# A nanobody against a HEPN domain-containing protein

The starting design is a 116-residue nanobody that sits with CDR2 along the N-terminal stretch of its target, a HEPN domain-containing protein, and CDR3 against a helical surface. All structures and binding outcomes here come from computation, not experiment.

Target sequence: MRTRDVDIHKAVDYLKRAEECKNAMYRSCDEREWNASVINAVHCAIAAADAFCIWKLGIRHAGERHEDAVRLFSQTAPEDDSIRKASKHLMELLNIKSESEYGENLMKEKNAILATKHAERLFDFVQNKILK

Starting nanobody: QVQLVESGGGLVRTGGSLRLSCAASGSISDDYVVKWYRQAPGLQREWIATIGVTGLKNYASSVEGRFTGSRENEETVYLYLNNLEPEDTAVYYCEVFDVETLKHYWGQGTQVTVSS

Predicted structure:
């Protein structure tokens, strides 16, 4: 798969990007802007996953395939059972991303609530591992 | 499966230098990440260096400026240990992450002992 070397101390910068997306996700949800909330949840998840890959491996996913991004993330710490749950949160959000960007229908409140839960859980997992 | 073999450890006096190597006994993809660790008796394993796919290097603060990682070819990587101190006494391990197969490989370690 395609990857990019990233200086490990940059992991906190990617985590900051994830946090900014998380805050935008909440503001969009509060304003009942469901599509924007889902988009920001997905961006939060991608930035958080990149932060963790950089922290653990010094690389991030740089390809076009979301499946490869999930596979890379899940293999950063294969012995840690908690990565399995975090990988499922990432996978769910990337599936939602396809619907939100290319689907014919607008996102609804239930989509935004579900995306928010996945993004929060993935972000919290990553933040806890990086910042302890 | 692929086995990693570390070598180049030994006994050295304070201020001395060693070159550790990590060699694969099998086929690894062209794209891989190398990580170096060490473990002193009774302590947890400590990360000390990462060499990325394109050769970008990262070091723990405890060894930065004294240790240098390098990639000499597709099969062998090195860790140069300079200005060694007794606190550097440990078993040193390499880990390889193969970016194509998504597999982690570990060596058995090589002992470094630094005497005063």
């Amino acid at each position: 798969m395609r990857t990019r070397d990233v200086d490990i101390h940059k992991a906190v910068d990617y985590l900051k990007r994830a946090e900014e997306c998380k805050n935008a996700m909440y503001r969009s949800c509060d304003e009942r802007e469901w599509n924007a909330s889902v988009i920001n949840a997905v961006h939060c998840a991608i930035a958080a996953a990149d932060a963790f890959c950089i922290w653990k491996l010094g690389i991030r996913h740089a390809g076009e395939r979301h499946e490869d991004a999930v596979r890379l993330f899940s293999q950063t710490a294969p012995e840690d059972d908690s990565i399995r749950k975090a990988s499922k949160h990432l996978m769910e959000l990337l599936n939602i991303k396809s619907e939100s960007e290319y689907g014919e229908n607008l996102m609804k409140e239930k989509n935004a609530i579900l995306a928010t839960k996945h993004a929060e859980r993935l972000f919290d997992f990553v933040q806890n591992k990086i910042l302890k | 499966q692929v086995q990693l073999v570390e070598s180049g450890g030994g006994l050295v006096r304070t201020g001395g230098s060693l070159r550790l190597s990590c060699a694969a006994s099998g086929s690894i993809s062209d794209d891989y990440v190398v990580k170096w660790y060490r473990q002193a008796p009774g302590l947890q394993r400590e990360w000390i260096a990462t060499i990325g796919v394109t050769g970008l290097k990262n070091y723990a603060s405890s060894v930065e400026g004294r240790f240098t990682g390098s990639r000499e070819n597709e099969e062998t990587v090195y860790l140069y240990l300079n200005n060694l101190e007794p606190e550097d006494t440990a078993v040193y391990y390499c880990e390889v992450f193969d970016v194509e197969t998504l597999k982690h490989y570990w060596g058995q370690g090589t002992q470094v002992t630094v005497s005063s």

Numbering runs sequentially along each chain, without an antibody scheme. In CDR2, V53 and T54 hydrogen-bond to target D5, while L56 and N58 cover target D5 through I8. Binder W47 and T50 also rest against I8. In CDR1, V33 touches target I59, and K35 bonds to the backbone of target K56. In CDR3, F97, L102 and H104 gather around target Q75, and E100 reaches target M1.

Each variant is built on the working design, the best one so far, and compared with it.

## The CDR2 and CDR3 contact surfaces

The first variant combines V53I and L56N. Binder V53 bonds through its backbone to target D5, and L56 lies across target D5, V6 and D7. The result is a far poorer predicted binder, with no reliable placement on the target. Trading leucine's nonpolar surface for an amide may cost packing, though either replacement could be responsible.

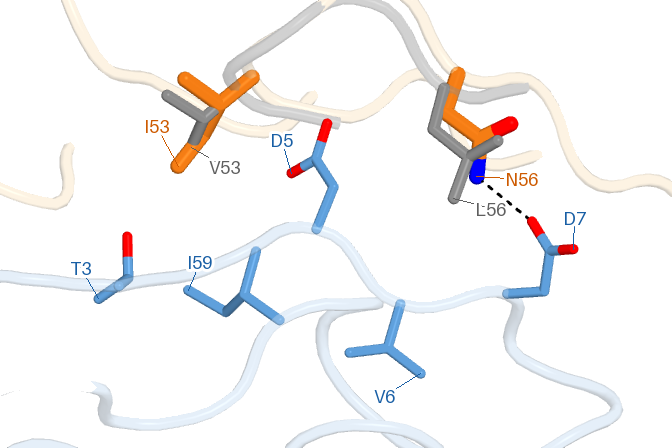
L56N and V53I near target D5, V6, D7 and I59, with old side chains gray, new ones orange and target residues blue. Each close-up shows one of several predicted models, with close polar atoms joined by dashes; the text counts only contacts that most of the models share.

Next come G55Y, F97T and V99S. Binder F97 rests on target L57, L72 and Q75, whereas G55 only grazes target D5, and V99 brushes target M1, T3 and I59. Together they are predicted to impair binding severely. No dependable complex emerges, perhaps partly because threonine cannot cover the two leucines as a phenyl ring does.

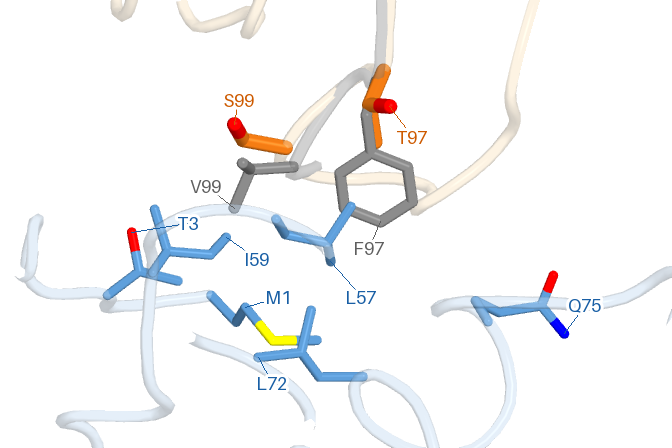
F97T and V99S overlaid on the working pose, near target M1, L57, L72 and Q75.

G55L and V99F enlarge those same two lightly touching binder residues while leaving F97 alone. This is a much poorer predicted binder, and its position is uncertain. A light contact need not mean spare room, and glycine may allow a loop shape that leucine resists.

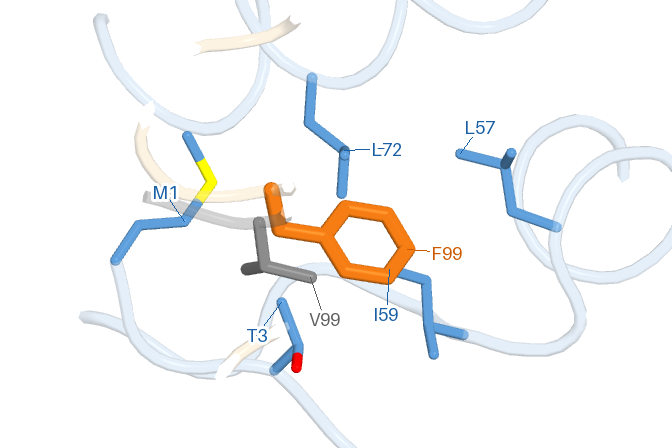
V99F overlaid on the working pose, among target M1, T3, L57 and I59.

T54Y, N58D and E100M alter three hydrogen-bonding residues, whose respective target partners are D5, the I8 backbone and the M1 backbone. The set is predicted to impair binding greatly and gives no convincing pose. One plausible cost is the new aspartate's negative charge beside target D7.

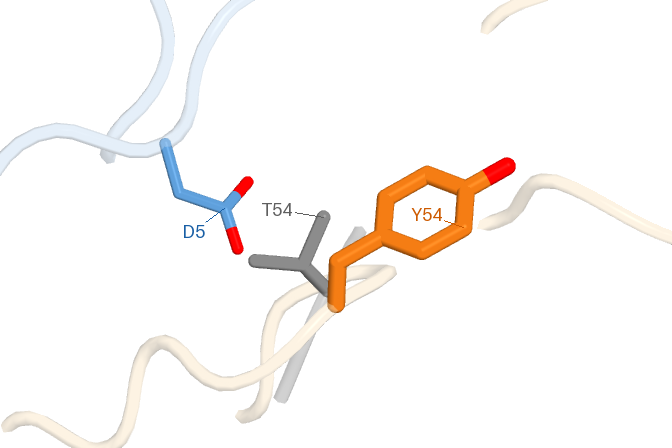
T54Y overlaid on the working pose, beside target D5.

L56Y and F97P replace the leucine lying over target D5 to D7 and the ring resting on target L57, L72 and Q75. A far poorer predicted binder results, without a settled orientation. Proline removes the ring and constrains the backbone, either of which could disturb CDR3.

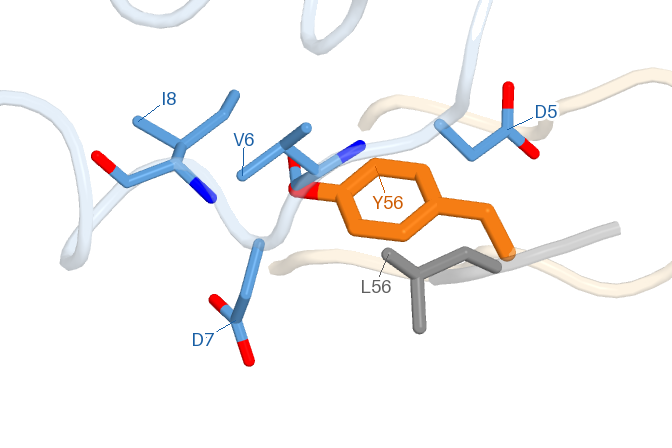
L56Y overlaid on the working pose, along target D5 to I8.

G52L changes a glycine that skims target D5. It comes with H104F, at a histidine that bonds to the backbone of target Q75 and touches P78. The pair is predicted to impair binding sharply, leaving the pose in doubt. Phenylalanine cannot make histidine's side-chain hydrogen bond, and leucine may crowd CDR2.

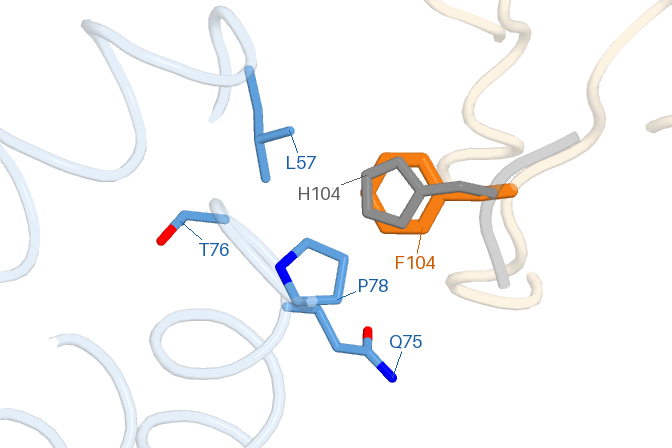
H104F near target L57, Q75, T76 and P78.

L56F and N58R change the two binder residues spanning target D5 to I8, including the one bonded to the I8 backbone. This variant is a much poorer predicted binder and cannot be placed reliably. Although arginine might seem to complement target D7, the larger side chains may not fit so near the target's main chain.

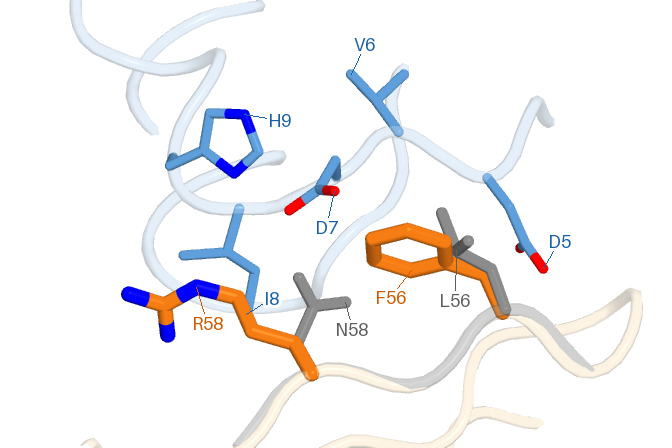
N58R and L56F overlaid on the working pose, along target D5 to H9.

## Around target M1, D5 and I8

D31N, V53T and T54E arrive together. Binder D31 has no consistent contact, V53 and T54 bond to target D5 through their backbones, and T54 also uses its side chain. The combination is predicted to improve binding greatly and becomes the working design.

Binder N31 now bonds to the backbone of target M1, and T53 adds a side-chain bond to target D5. Binder E54 lies against target R4 and D5 and hydrogen-bonds with D5, despite their like charges. The backbones of binder G55 and L56 also engage D5, and binder L102 reaches target L72. The richer hydrogen bonding probably explains the gain, but no single replacement can take the credit.

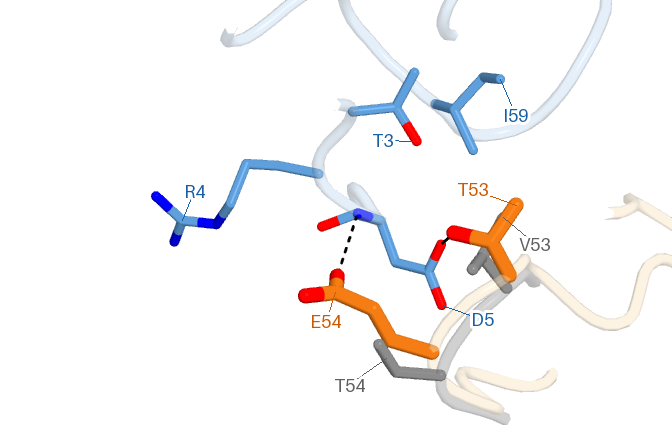
T54E and V53T beside target T3, R4, D5 and I59.

K35D, F97G and L102S affect the lysine bonded to target K56, the ring on target L57, L72 and Q75, and the leucine touching target M1, R71, L72 and Q75. They yield a far poorer predicted binder with no credible pose. Stripping so much nonpolar surface from CDR3 is a likely cause, and the charge reversal may add to it.

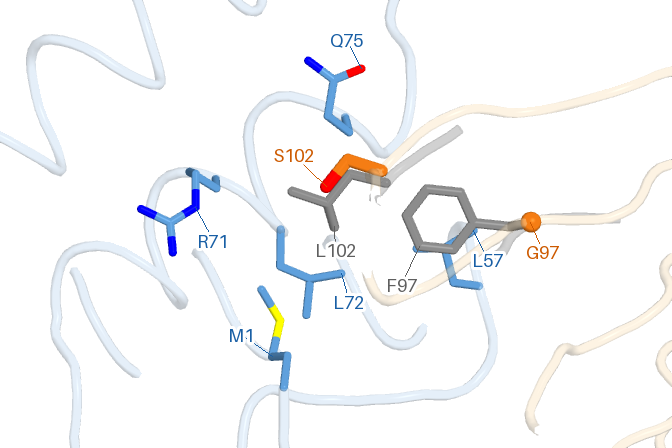
L102S and F97G overlaid on the working pose, facing target L57, R71, L72 and Q75.

T53P and N58S replace the threonine bonded to target D5 and the asparagine bonded to the backbone of target I8. This variant is a better predicted binder, and both replacements are carried forward. Binder P53 gives up the D5 bonds and leans on target I59, while S58 preserves the contacts with target I8. The backbone of binder Y59 gains a bond to target H9, and binder K35 settles against target K56. Proline may steady the loop, and the shorter serine may let it approach more closely.

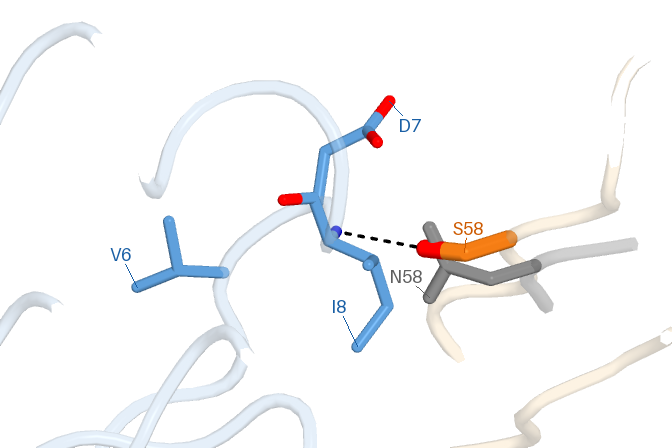
N58S next to target V6, D7 and I8.

## The helical surface and the neighboring strands

E100W and L102K alter the glutamate bonded to the backbone of target M1 and the leucine that now touches target M1, R71 and Q75. They are predicted to impair binding heavily, and no trustworthy pose remains. Lysine could be repelled by R71, while tryptophan may be too bulky beside M1.

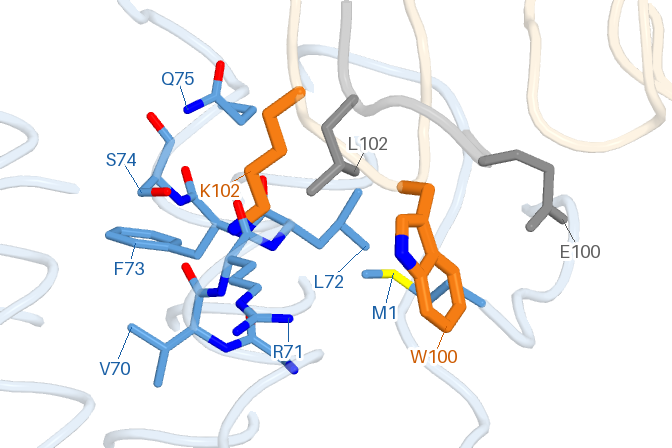
L102K and E100W overlaid on the working pose, near target M1, R71, L72 and Q75.

V33P, Y59H and E100Y involve all three binder loops, at residues that meet target I59, H9 and M1, respectively. The outcome is a much poorer predicted binder whose placement is unresolved. Proline might distort the backbone at the end of CDR1, but the three effects cannot be separated.

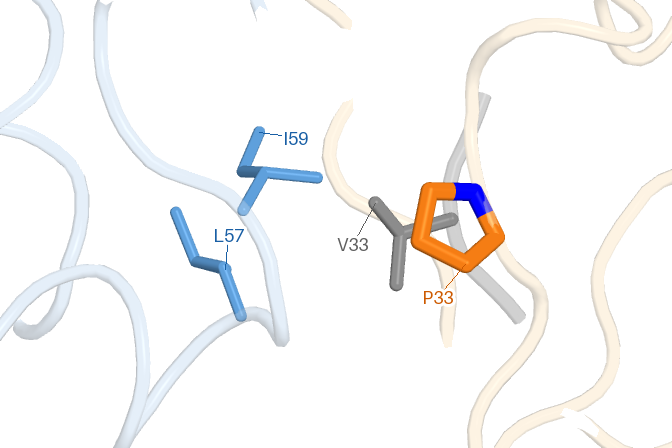
V33P overlaid on the working pose, beside target L57 and I59.

T50R and L56R put arginines where the binder touches target I8 and target D5 to D7, respectively. The pair is predicted to impair binding greatly, although the complex keeps a defined pose. Binder R50 touches target I8, L57 and G58 and bonds to the backbones of target I54 and W55. Binder R56 adds a bond to the D5 backbone, and V99 meets target M1.

However, binder S58 loses its hold on target I8, and K35 loses its packing against target K56. Those losses, along with the cost of taking charged groups out of water, may outweigh the new contacts.

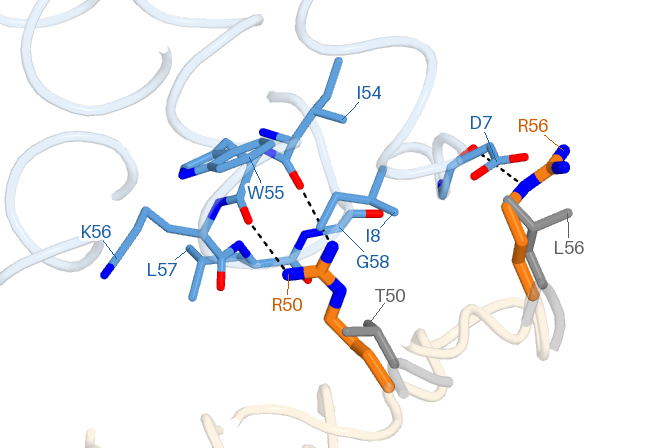
T50R and L56R with target D5, D7, I8 and I54 to G58.

G52D, G55D and V99R introduce charges at two glycines, one grazing target D5 and one backbone-bonded to it, and at the valine near target M1, T3 and I59. This is a far poorer predicted binder, with no clear docking position. The aspartates probably repel D5, and they may also strain the loop.

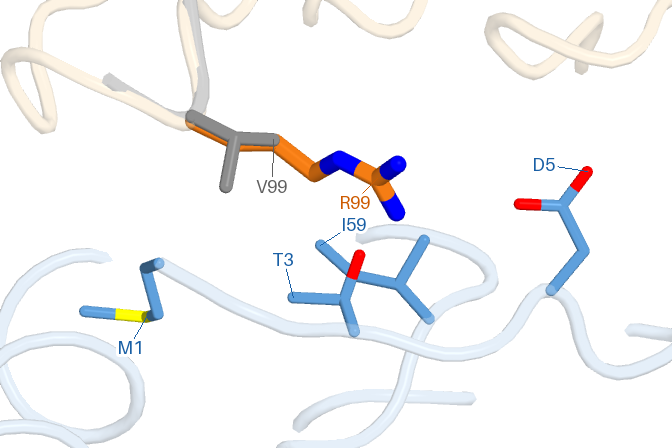
V99R overlaid on the working pose, near target M1, T3, D5 and I59.

## The target's N-terminal segment and Q75

E54R is paired with V99F. In the working design, binder E54 forms a salt bridge with target R4 alongside its D5 contacts, and V99 lightly brushes target M1, T3 and I59. The replacements are predicted to impair binding severely, leaving no reliable pose. Arginine would face a like charge in R4, but V99F also appears in an earlier poor variant and may contribute.

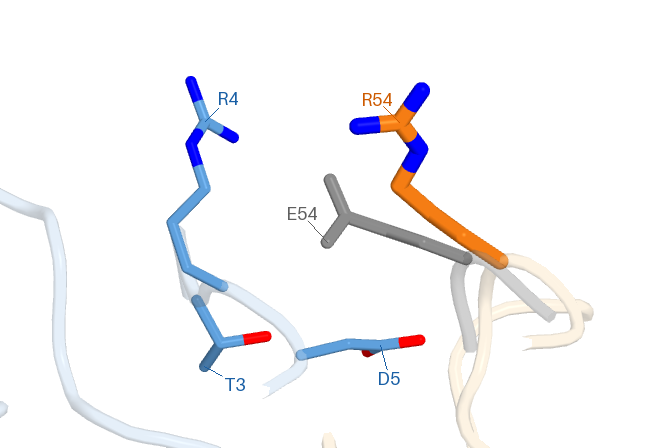
E54R overlaid on the working pose, beside target T3, R4 and D5.

E100D and L102V each remove one carbon, from the residue bonded to target M1 and the one touching target M1, R71 and Q75. The variant is a much poorer predicted binder. Binder D100 retains the bond and V102 loses only M1, which binder V99 now touches. Reach may matter here, but these small contact changes do not explain so large a drop.

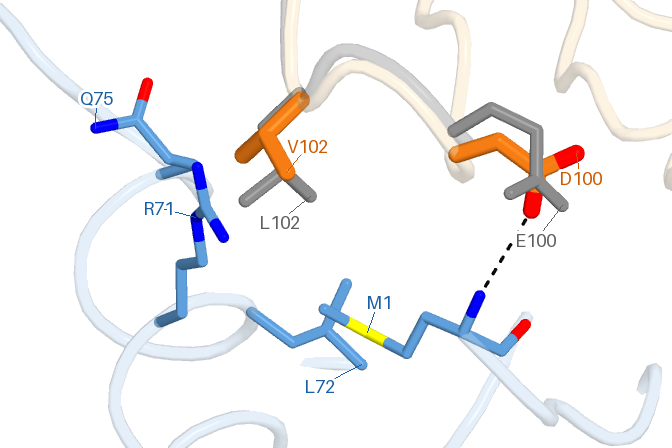
L102V and E100D against target M1, R71, L72 and Q75.

E54Y and H104T replace the glutamate at target R4 and D5 and the histidine at target Q75 and P78. Together they are predicted to impair binding strongly, and the complex is poorly defined. Threonine may be too short to reach the Q75 backbone, and tyrosine may fit badly in the CDR2 turn.

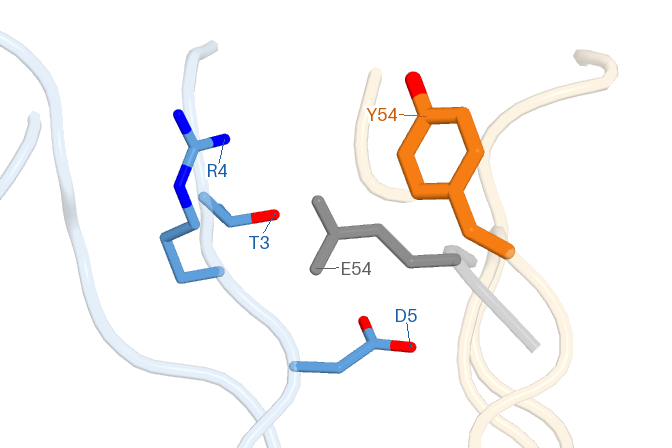
E54Y overlaid on the working pose, near target T3, R4 and D5.

E54S changes that same salt-bridging glutamate, and K57P changes a binder lysine with no lasting target contact. The result is a better predicted binder and becomes the working design. Binder S54 keeps a backbone bond and packing with target D5 but gives up R4, while P57 stays out of steady contact. Binder V99 gains packing with target M1, whereas K35 and L56 lose theirs with target K56 and D7, respectively. Relief of repulsion near D5, a stiffer loop, or both could account for the gain.

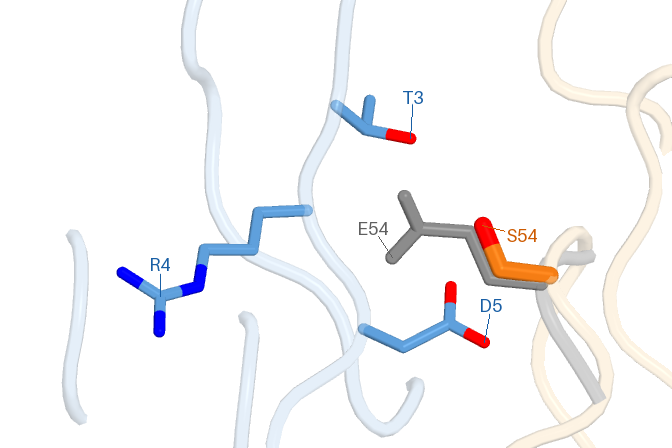
E54S beside target T3, R4 and D5.

## The whole interface

The best design overall carries D31N, V53P, T54S, K57P and N58S. It is a far better predicted binder than the start, and its interface is modelled with confidence.

Final nanobody: QVQLVESGGGLVRTGGSLRLSCAASGSISDNYVVKWYRQAPGLQREWIATIGPSGLPSYASSVEGRFTGSRENEETVYLYLNNLEPEDTAVYYCEVFDVETLKHYWGQGTQVTVSS

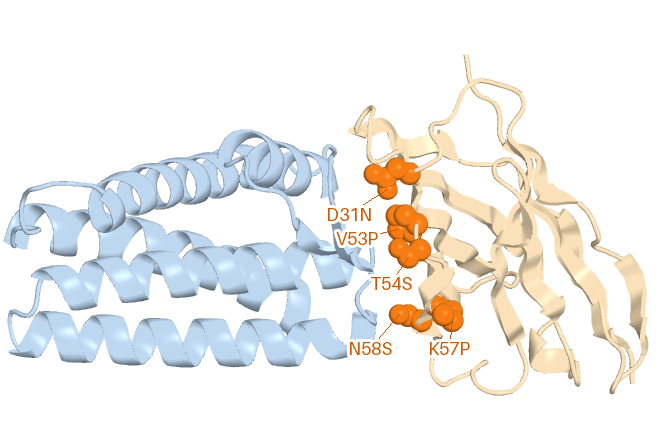
The final complex, with the target pale blue, the binder pale orange and side chains that differ from the start as orange spheres.

The predictions favor a compact CDR2 that grips the target largely through backbone hydrogen bonds, from binder S54, G55 and L56 to target D5 and from binder Y59 to target H9. Small polar side chains suit binder positions 54 and 58, accompanied by prolines at 53 and 57, glycines at 52 and 55, and leucine at 56. Binder W47, T50 and S58 surround target I8, while V33 and P53 offer nonpolar surface to target I59.

On the helical side, the predictions favor an aromatic ring at binder 97 and a full-length leucine at 102, covering target L57, R71, L72 and Q75. Around them, polar side chains bond to the target's backbone: binder N31 and E100 to target M1, K35 to target K56, and H104 to target Q75.

The changes to avoid appear to be added bulk in CDR2 or at binder 99, arginines at 50 and 56, aspartates near target D5 and D7, and shortening of the CDR3 contact residues. Because every variant combines replacements, these are inferences from patterns, and the effect of each position alone remains untested.